# Side-chain replacements in a minibinder against a Paracoccaceae thermonuclease family protein

The target was a thermonuclease family protein from Paracoccaceae.

Target sequence: MRRVWQSRALASLLGVYLVAGCVPSTDGITASPSPAEGNGCRVTYIADGDTVHMACSGAGEVKARLLGYDTPEVHSPGCGAELAAGRQATAILRQIIQSGPITDARFQGLDRYGRSLVRLEVGGRDVARQMISTGYAVPYSGGASPIWCRML

Starting binder sequence: EILTKEEAKKKLKEYLEKYKEKFKKEGIEVILNEDDNNMLILKQKIGNKTVVIAYQAYALDEEKDEYKIITYMMVNGKAQPISSPFEI

In silico complex, binder last:
């Protein structure tokens, strides 16, 4: 229903905020500083909020783009706000990865940069959903990334 | 609704044209990126909060030219859960 609300809600974006009302909860609790292991894989390095290095049984270390979400850039940010938000997303991903074992790692090919495309679960929970629920990531399926500096 | 990329771009443009005078009168900053991202971003500072509504042509399958328009809502740089009255 796209509907009568579009005209009225466009009079003030604050009205949308009040209606949408839910604040994502954070799990906030650090279990261990070591990268998580499980399912024949371990995370060996966390590069930013959506990119890690992984080593899985029978394979060497690969750079993995975590599927399902996008985070602000930390290595080539377009602005200071992007860098700051990207550092937060990176810290959140570290907390999630360290919160329990890797319970699923689905490899879905390579991207155009040669990174492994991986859908990851930690502690039985999808990492993309966890990241999105924190507010430091948005849904992403490929193609061009959101313009973080204009959204932040 | 599944759209082609061009249909999604057209829908964003039509939405902007329909409401652009209201956005201007309300002091809403409007950014339309037609190149890579195909995003429409509406931004407003309200008190101590920056509120953003963004629409993006989201790729379901780039090879089949299948897209949908998704909505992000951001408050002070944090994405919010969406039960969205702003779907287009």
């Amino acid at each position: 229903m796209r509907r009568v609300w579009q005209s009225r809600a466009l009079a003030s974006l604050l009205g949308v905020y009040l209606v949408a009302g839910c604040v994502p909860s954070t799990d906030g609790i650090t279990a261990s500083p070591s990268p998580a292991e499980g399912n024949g894989c371990r995370v060996t390095y966390i590069a930013d909020g959506d990119t890690v290095h992984m080593a899985c049984s029978g394979a060497g270390e690969v750079k993995a783009r975590l599927l399902g979400y996008d985070t602000p850039e930390v290595h080539s940010p377009g602005c200071g706000a992007e860098l700051a938000a990207g550092r937060q997303a990176t810290a959140i991903l570290r907390q999630i990865i360290q919160s329990g074992p890797i319970t699923d790692a689905r490899f879905q090919g390579l991207d155009r940069y040669g990174r492994s495309l991986v859908r990851l679960e930690v502690g039985g929970r999808d990492v993309a959903r966890q990241m999105i629920s924190t507010g430091y990531a948005v849904p992403y399926s490929g193609g061009a990334s959101p313009i973080w500096c204009r959204m932040l | 609704e599944i759209l082609t990329k061009e249909e999604a771009k057209k829908k964003l443009k039509e939405y902007l044209e329909k409401y652009k005078e209201k956005f201007k009168k309300e002091g809403i900053e409007v950014i339309l990126n037609e190149d890579d991202n195909n995003m429409l971003i509406l931004k407003q500072k309200i008190g101590n909060k920056t509120v953003v509504i963004a629409y993006q042509a989201y790729a379901l399958d780039e090879e089949k030219d299948e897209y949908k328009i998704i909505t992000y809502m951001m408050v002070n740089g944090k994405a919010q859960p969406i039960s969205s009255p702003f779907e287009i």

All complexes were modeled, so structures and binding outcomes alike are predictions rather than measurements.

## Y to L at position 72

With Y to L at binder position 72, the candidate was predicted to bind about as well as its parent, the starting design, which was retained. On the fourth strand, Y72 had packed against target V138, P139, P146 and M151, whereas leucine reached only V138. The contacts did not explain this tolerance.

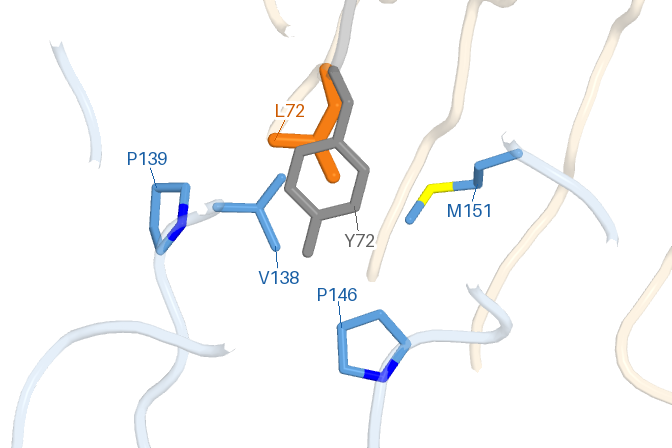
Y to L at position 72 beside target V138, P139, P146 and M151, with the old side chain gray, the new one orange and target residues blue. Each close-up shows one of several predicted models, with close polar atoms joined by dashes; a bond that most other predictions lack is treated as absent in the text.

## Y to M at position 72

For Y to M at position 72, expected binding was far weaker than the parent's. No reliable pose emerged. Since leucine had been tolerated, losing the aromatic ring could not alone account for this; methionine's greater flexibility may have contributed.

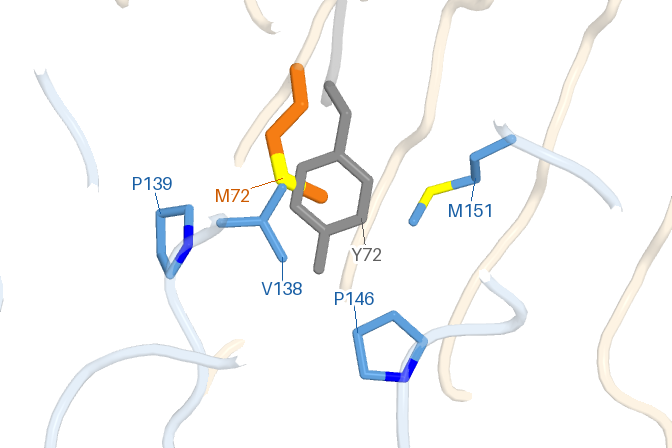
Y to M at position 72, with target V138, P139, P146 and M151.

## Q to Y at position 56

The candidate with Q to Y at position 56 performed better in the predictions and became the parent. Like glutamine, the third-strand tyrosine hydrogen-bonded to the target's A144 backbone, but it also packed against P146 as the pose shifted. Aromatic rings pair well with proline, which probably explained the gain.

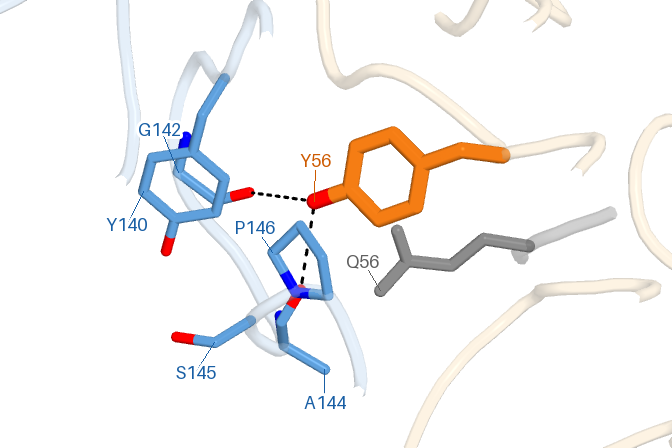
Q to Y at position 56, with target Y140, G142, A144, S145 and P146.

## L to F at position 32

L to F at position 32 weakened predicted binding. Neither residue at this first-strand site held a steady target contact, suggesting an indirect effect. The pose moved: binder N33 and N37 lost contacts with target I147, A144 and S145, while binder D36 engaged A144.

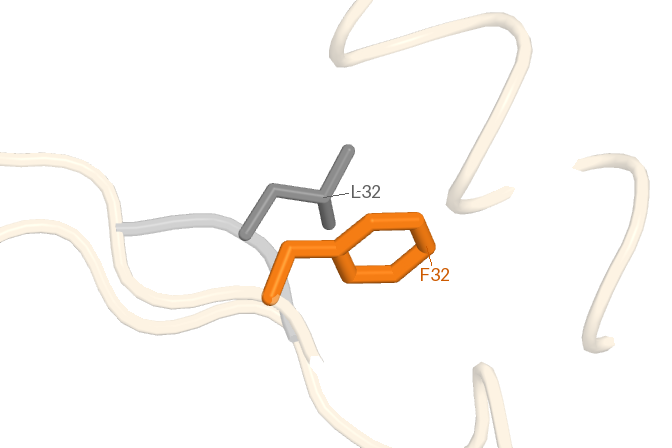
L to F at position 32, with no target residue close enough to be drawn.

## I to Q at position 82

With I to Q at position 82, the binder was predicted to bind much as before, and the parent was kept. This loop isoleucine had no persistent target contact, and glutamine only grazed target Y17, C22 and P24. Contacts gained and lost elsewhere in the shifted pose may have balanced out.

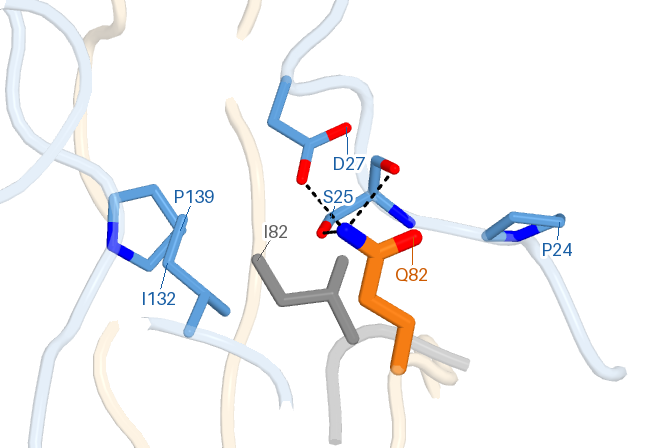
I to Q at position 82, with target P24, S25, D27, I132 and P139.

## I to D at position 31

For I to D at position 31, expected binding was stronger than the parent's, and the replacement was carried forward alongside Y56. The first-strand isoleucine had rested against target R150. Aspartate preserved that packing and added a salt bridge, which apparently outweighed a lost hydrogen bond between binder N37 and target S145.

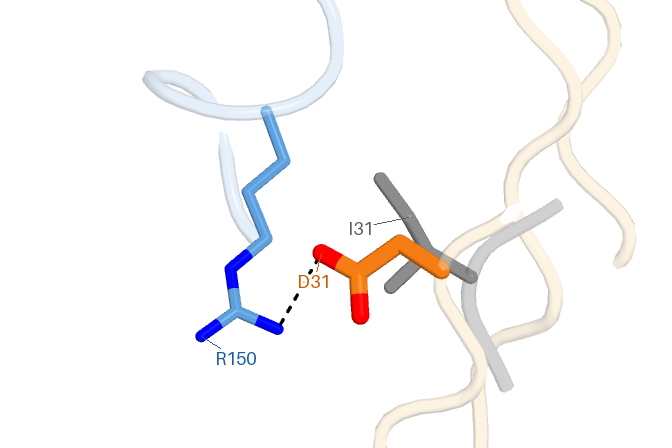
I to D at position 31, with target R150.

## I to D at position 70

The candidate with I to D at position 70 performed far worse than the parent in the predictions. I70, on the fourth strand, had only brushed target P139, and aspartate made no steady contact. In the shifted pose, binder Y58 lost target P139 and Y140, and binder K43 lost target L152. A charge here may have disturbed the sheet supporting those residues.

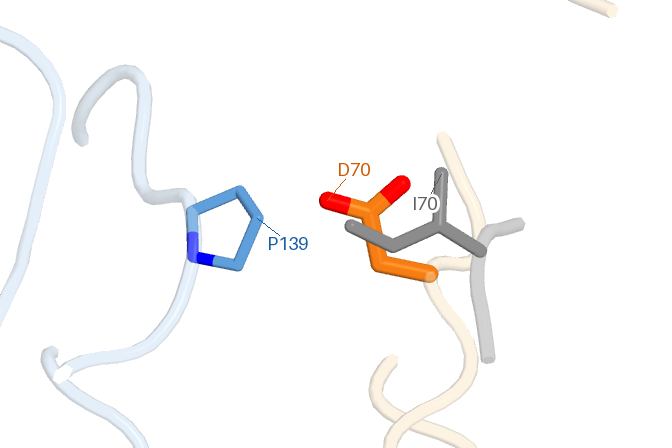
I to D at position 70, with target P139.

## Y to H at position 58

Y to H at position 58 sharply weakened predicted binding. The third-strand tyrosine had covered target P139, Y140 and S141. Histidine packed on Y140, S141 and G142 and hydrogen-bonded to the latter two, but no longer reached P139. Binder K43 and E62 also lost hydrogen bonds to target L152 and G143, respectively. The new polar contacts seemed a poor substitute for the larger ring's packing.

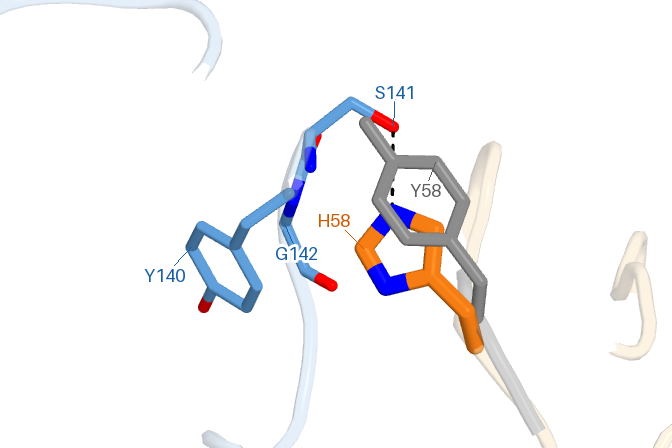
Y to H at position 58, with target Y140, S141 and G142 and the old binder overlaid on the new pose.

## K to W at position 43

With K to W at position 43, the binder was predicted to bind far more loosely. From the second strand, lysine had hydrogen-bonded to the backbone of target R150 and L152, at the chain's end. Tryptophan merely packed on R150, and the altered pose cost binder Y56 and Y58 some of their contacts. The site appeared to suit a flexible, charged donor better than a bulky ring.

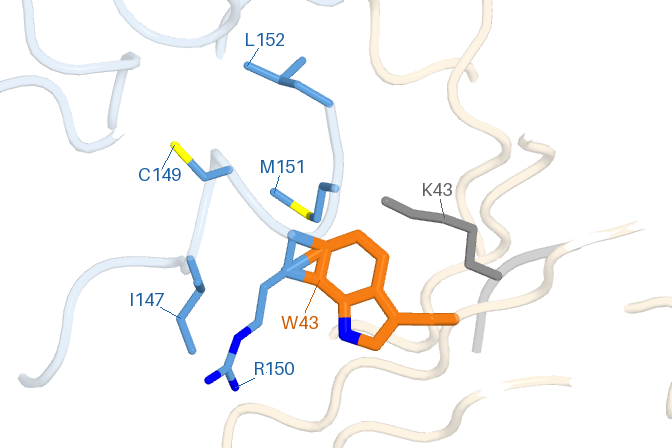
K to W at position 43, with target I147, C149, R150, M151 and L152.

## M to P at position 74

For M to P at position 74, expected binding was far weaker than the parent's, and the complex could not be modeled confidently. M74 had packed against W148 and M151 in a target helix. Proline lacks both that reach and a backbone amide hydrogen, so it probably disrupted the binder's fourth strand as well as the packing.

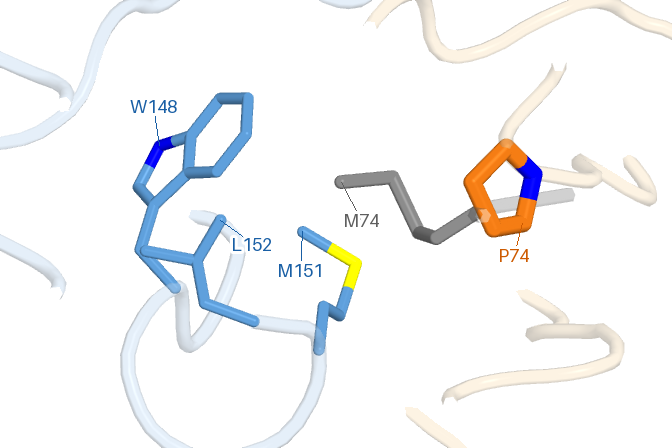
M to P at position 74, with target W148, M151 and L152 and the variant overlaid on the earlier pose.

## M to F at position 39

The candidate with M to F at position 39 fared far worse in the predictions. The second-strand methionine had contacted target P146, I147 and M151, while phenylalanine missed I147. Binder Y56 also lost target P146, and binder M74 lost target W148, suggesting that the rigid ring fitted this hydrophobic cluster poorly.

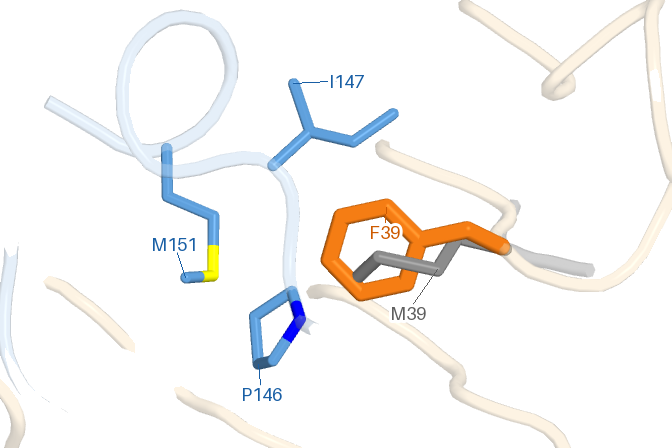
M to F at position 39, with target P146, I147 and M151 and the old binder overlaid on the new pose.

## E to L at position 62

E to L at position 62 greatly weakened predicted binding. This loop glutamate had packed on target G143 and hydrogen-bonded to its backbone; leucine only packed on G142. The pose changed, and binder K43, Y72 and M74 lost target L152, P146 and W148, respectively. That wider rearrangement may have mattered more than the local hydrogen bond.

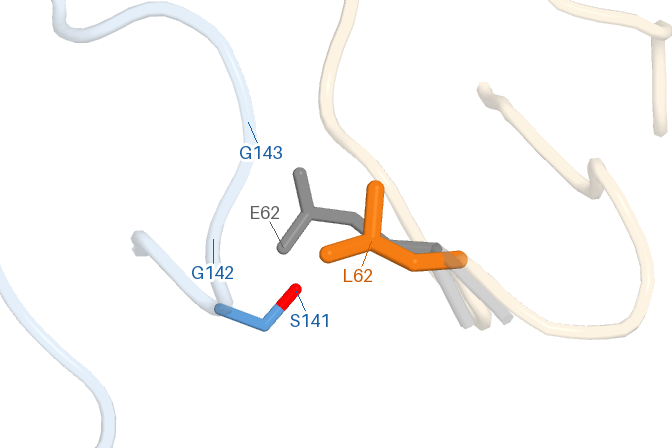
E to L at position 62, with target S141, G142 and G143 and the old binder overlaid on the new pose.

## Y to V at position 72

With Y to V at position 72, the binder was predicted to bind far more loosely. Valine touched only target V138, giving up tyrosine's broader packing and its hydrogen bond to the P139 backbone. The pose shifted, and binder M74 lost target W148 and M151. Leucine had also touched only V138 yet was tolerated in an earlier parent, so valine's shorter shape or the changed background may have been responsible.

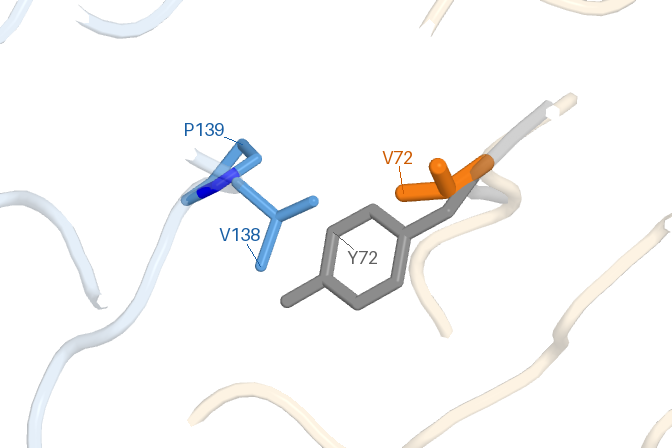
Y to V at position 72, with target V138 and P139 and the old binder overlaid on the new pose.

## A to L at position 59

For A to L at position 59, expected binding was stronger, and this candidate became the parent. The third-strand residue kept its backbone hydrogen bond to target S141, while the longer side chain added packing on G143. Covering this exposed glycine probably helped, even though binder E62 lost its hydrogen bond to G143 in the shifted pose.

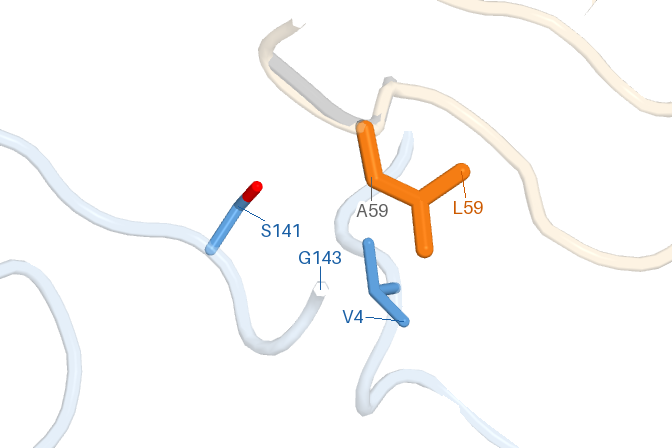
A to L at position 59, with target V4, S141 and G143.

## M to V at position 39

The candidate with M to V at position 39 performed far worse than the parent in the predictions. The pose moved, and valine barely reached target I147, missing P146 and M151. Together with the phenylalanine result, this suggested that the site needed both length and flexibility.

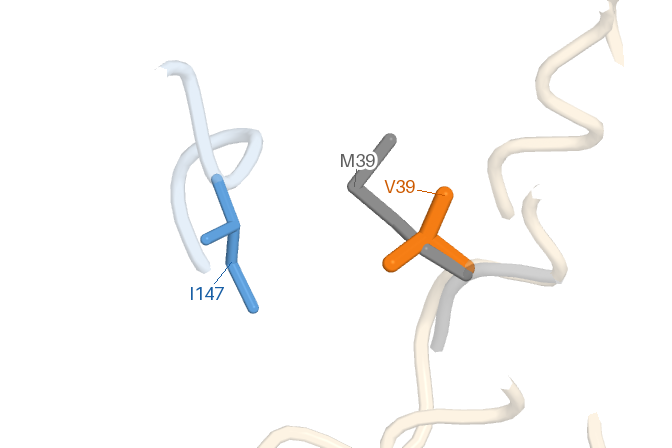
M to V at position 39, with target I147.

## K to R at position 78

K to R at position 78 left predicted binding about unchanged, and the parent was retained. Both loop residues packed against target Y136. In a shifted pose, arginine added hydrogen bonds to Y136 and the T134 backbone, perhaps too exposed to water to bring a net benefit.

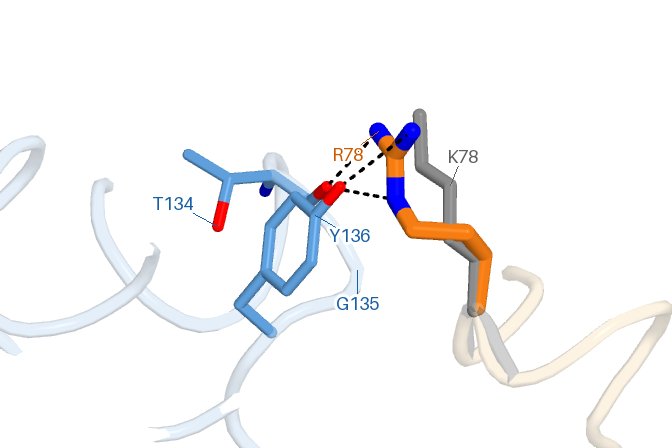
K to R at position 78, with target T134, G135 and Y136.

## Final design and target preferences

The best design combined Q to Y at position 56, I to D at position 31 and A to L at position 59. It had a confidently modeled interface and was predicted to bind far better than the starting design.

Final binder sequence: EILTKEEAKKKLKEYLEKYKEKFKKEGIEVDLNEDDNNMLILKQKIGNKTVVIAYYAYLLDEEKDEYKIITYMMVNGKAQPISSPFEI

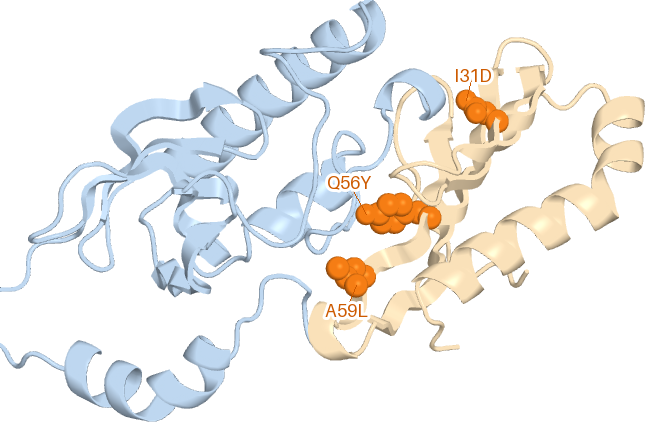
The final complex, with the target pale blue, the binder pale orange and side chains differing from the start as orange spheres.

The predictions favored a binder sheet laid against the target's C-terminal region. Hydrophobic packing centered on target P146, I147 and M151, with a long, flexible methionine preferred at binder position 39 and support from V52, A54 and M74. Tyrosine suited binder positions 56, 58 and 72, covering target P139 and P146, although leucine was tolerated at 72 in the starting design.

Around this patch, the models favored aspartate at binder position 31 for target R150, lysine at 43 for the terminal backbone, and leucine at 59 over target G143. Lysine and arginine served about equally at 78.

The predictions disfavored proline at binder position 74, phenylalanine or valine at 39, methionine or valine at 72, histidine at 58, tryptophan at 43 and leucine at 62. They also favored keeping L32 and I70, despite their scant target contact. Added hydrogen bonds alone did not ensure a predicted gain; each improvement kept the replaced residue's contacts and added a complementary one.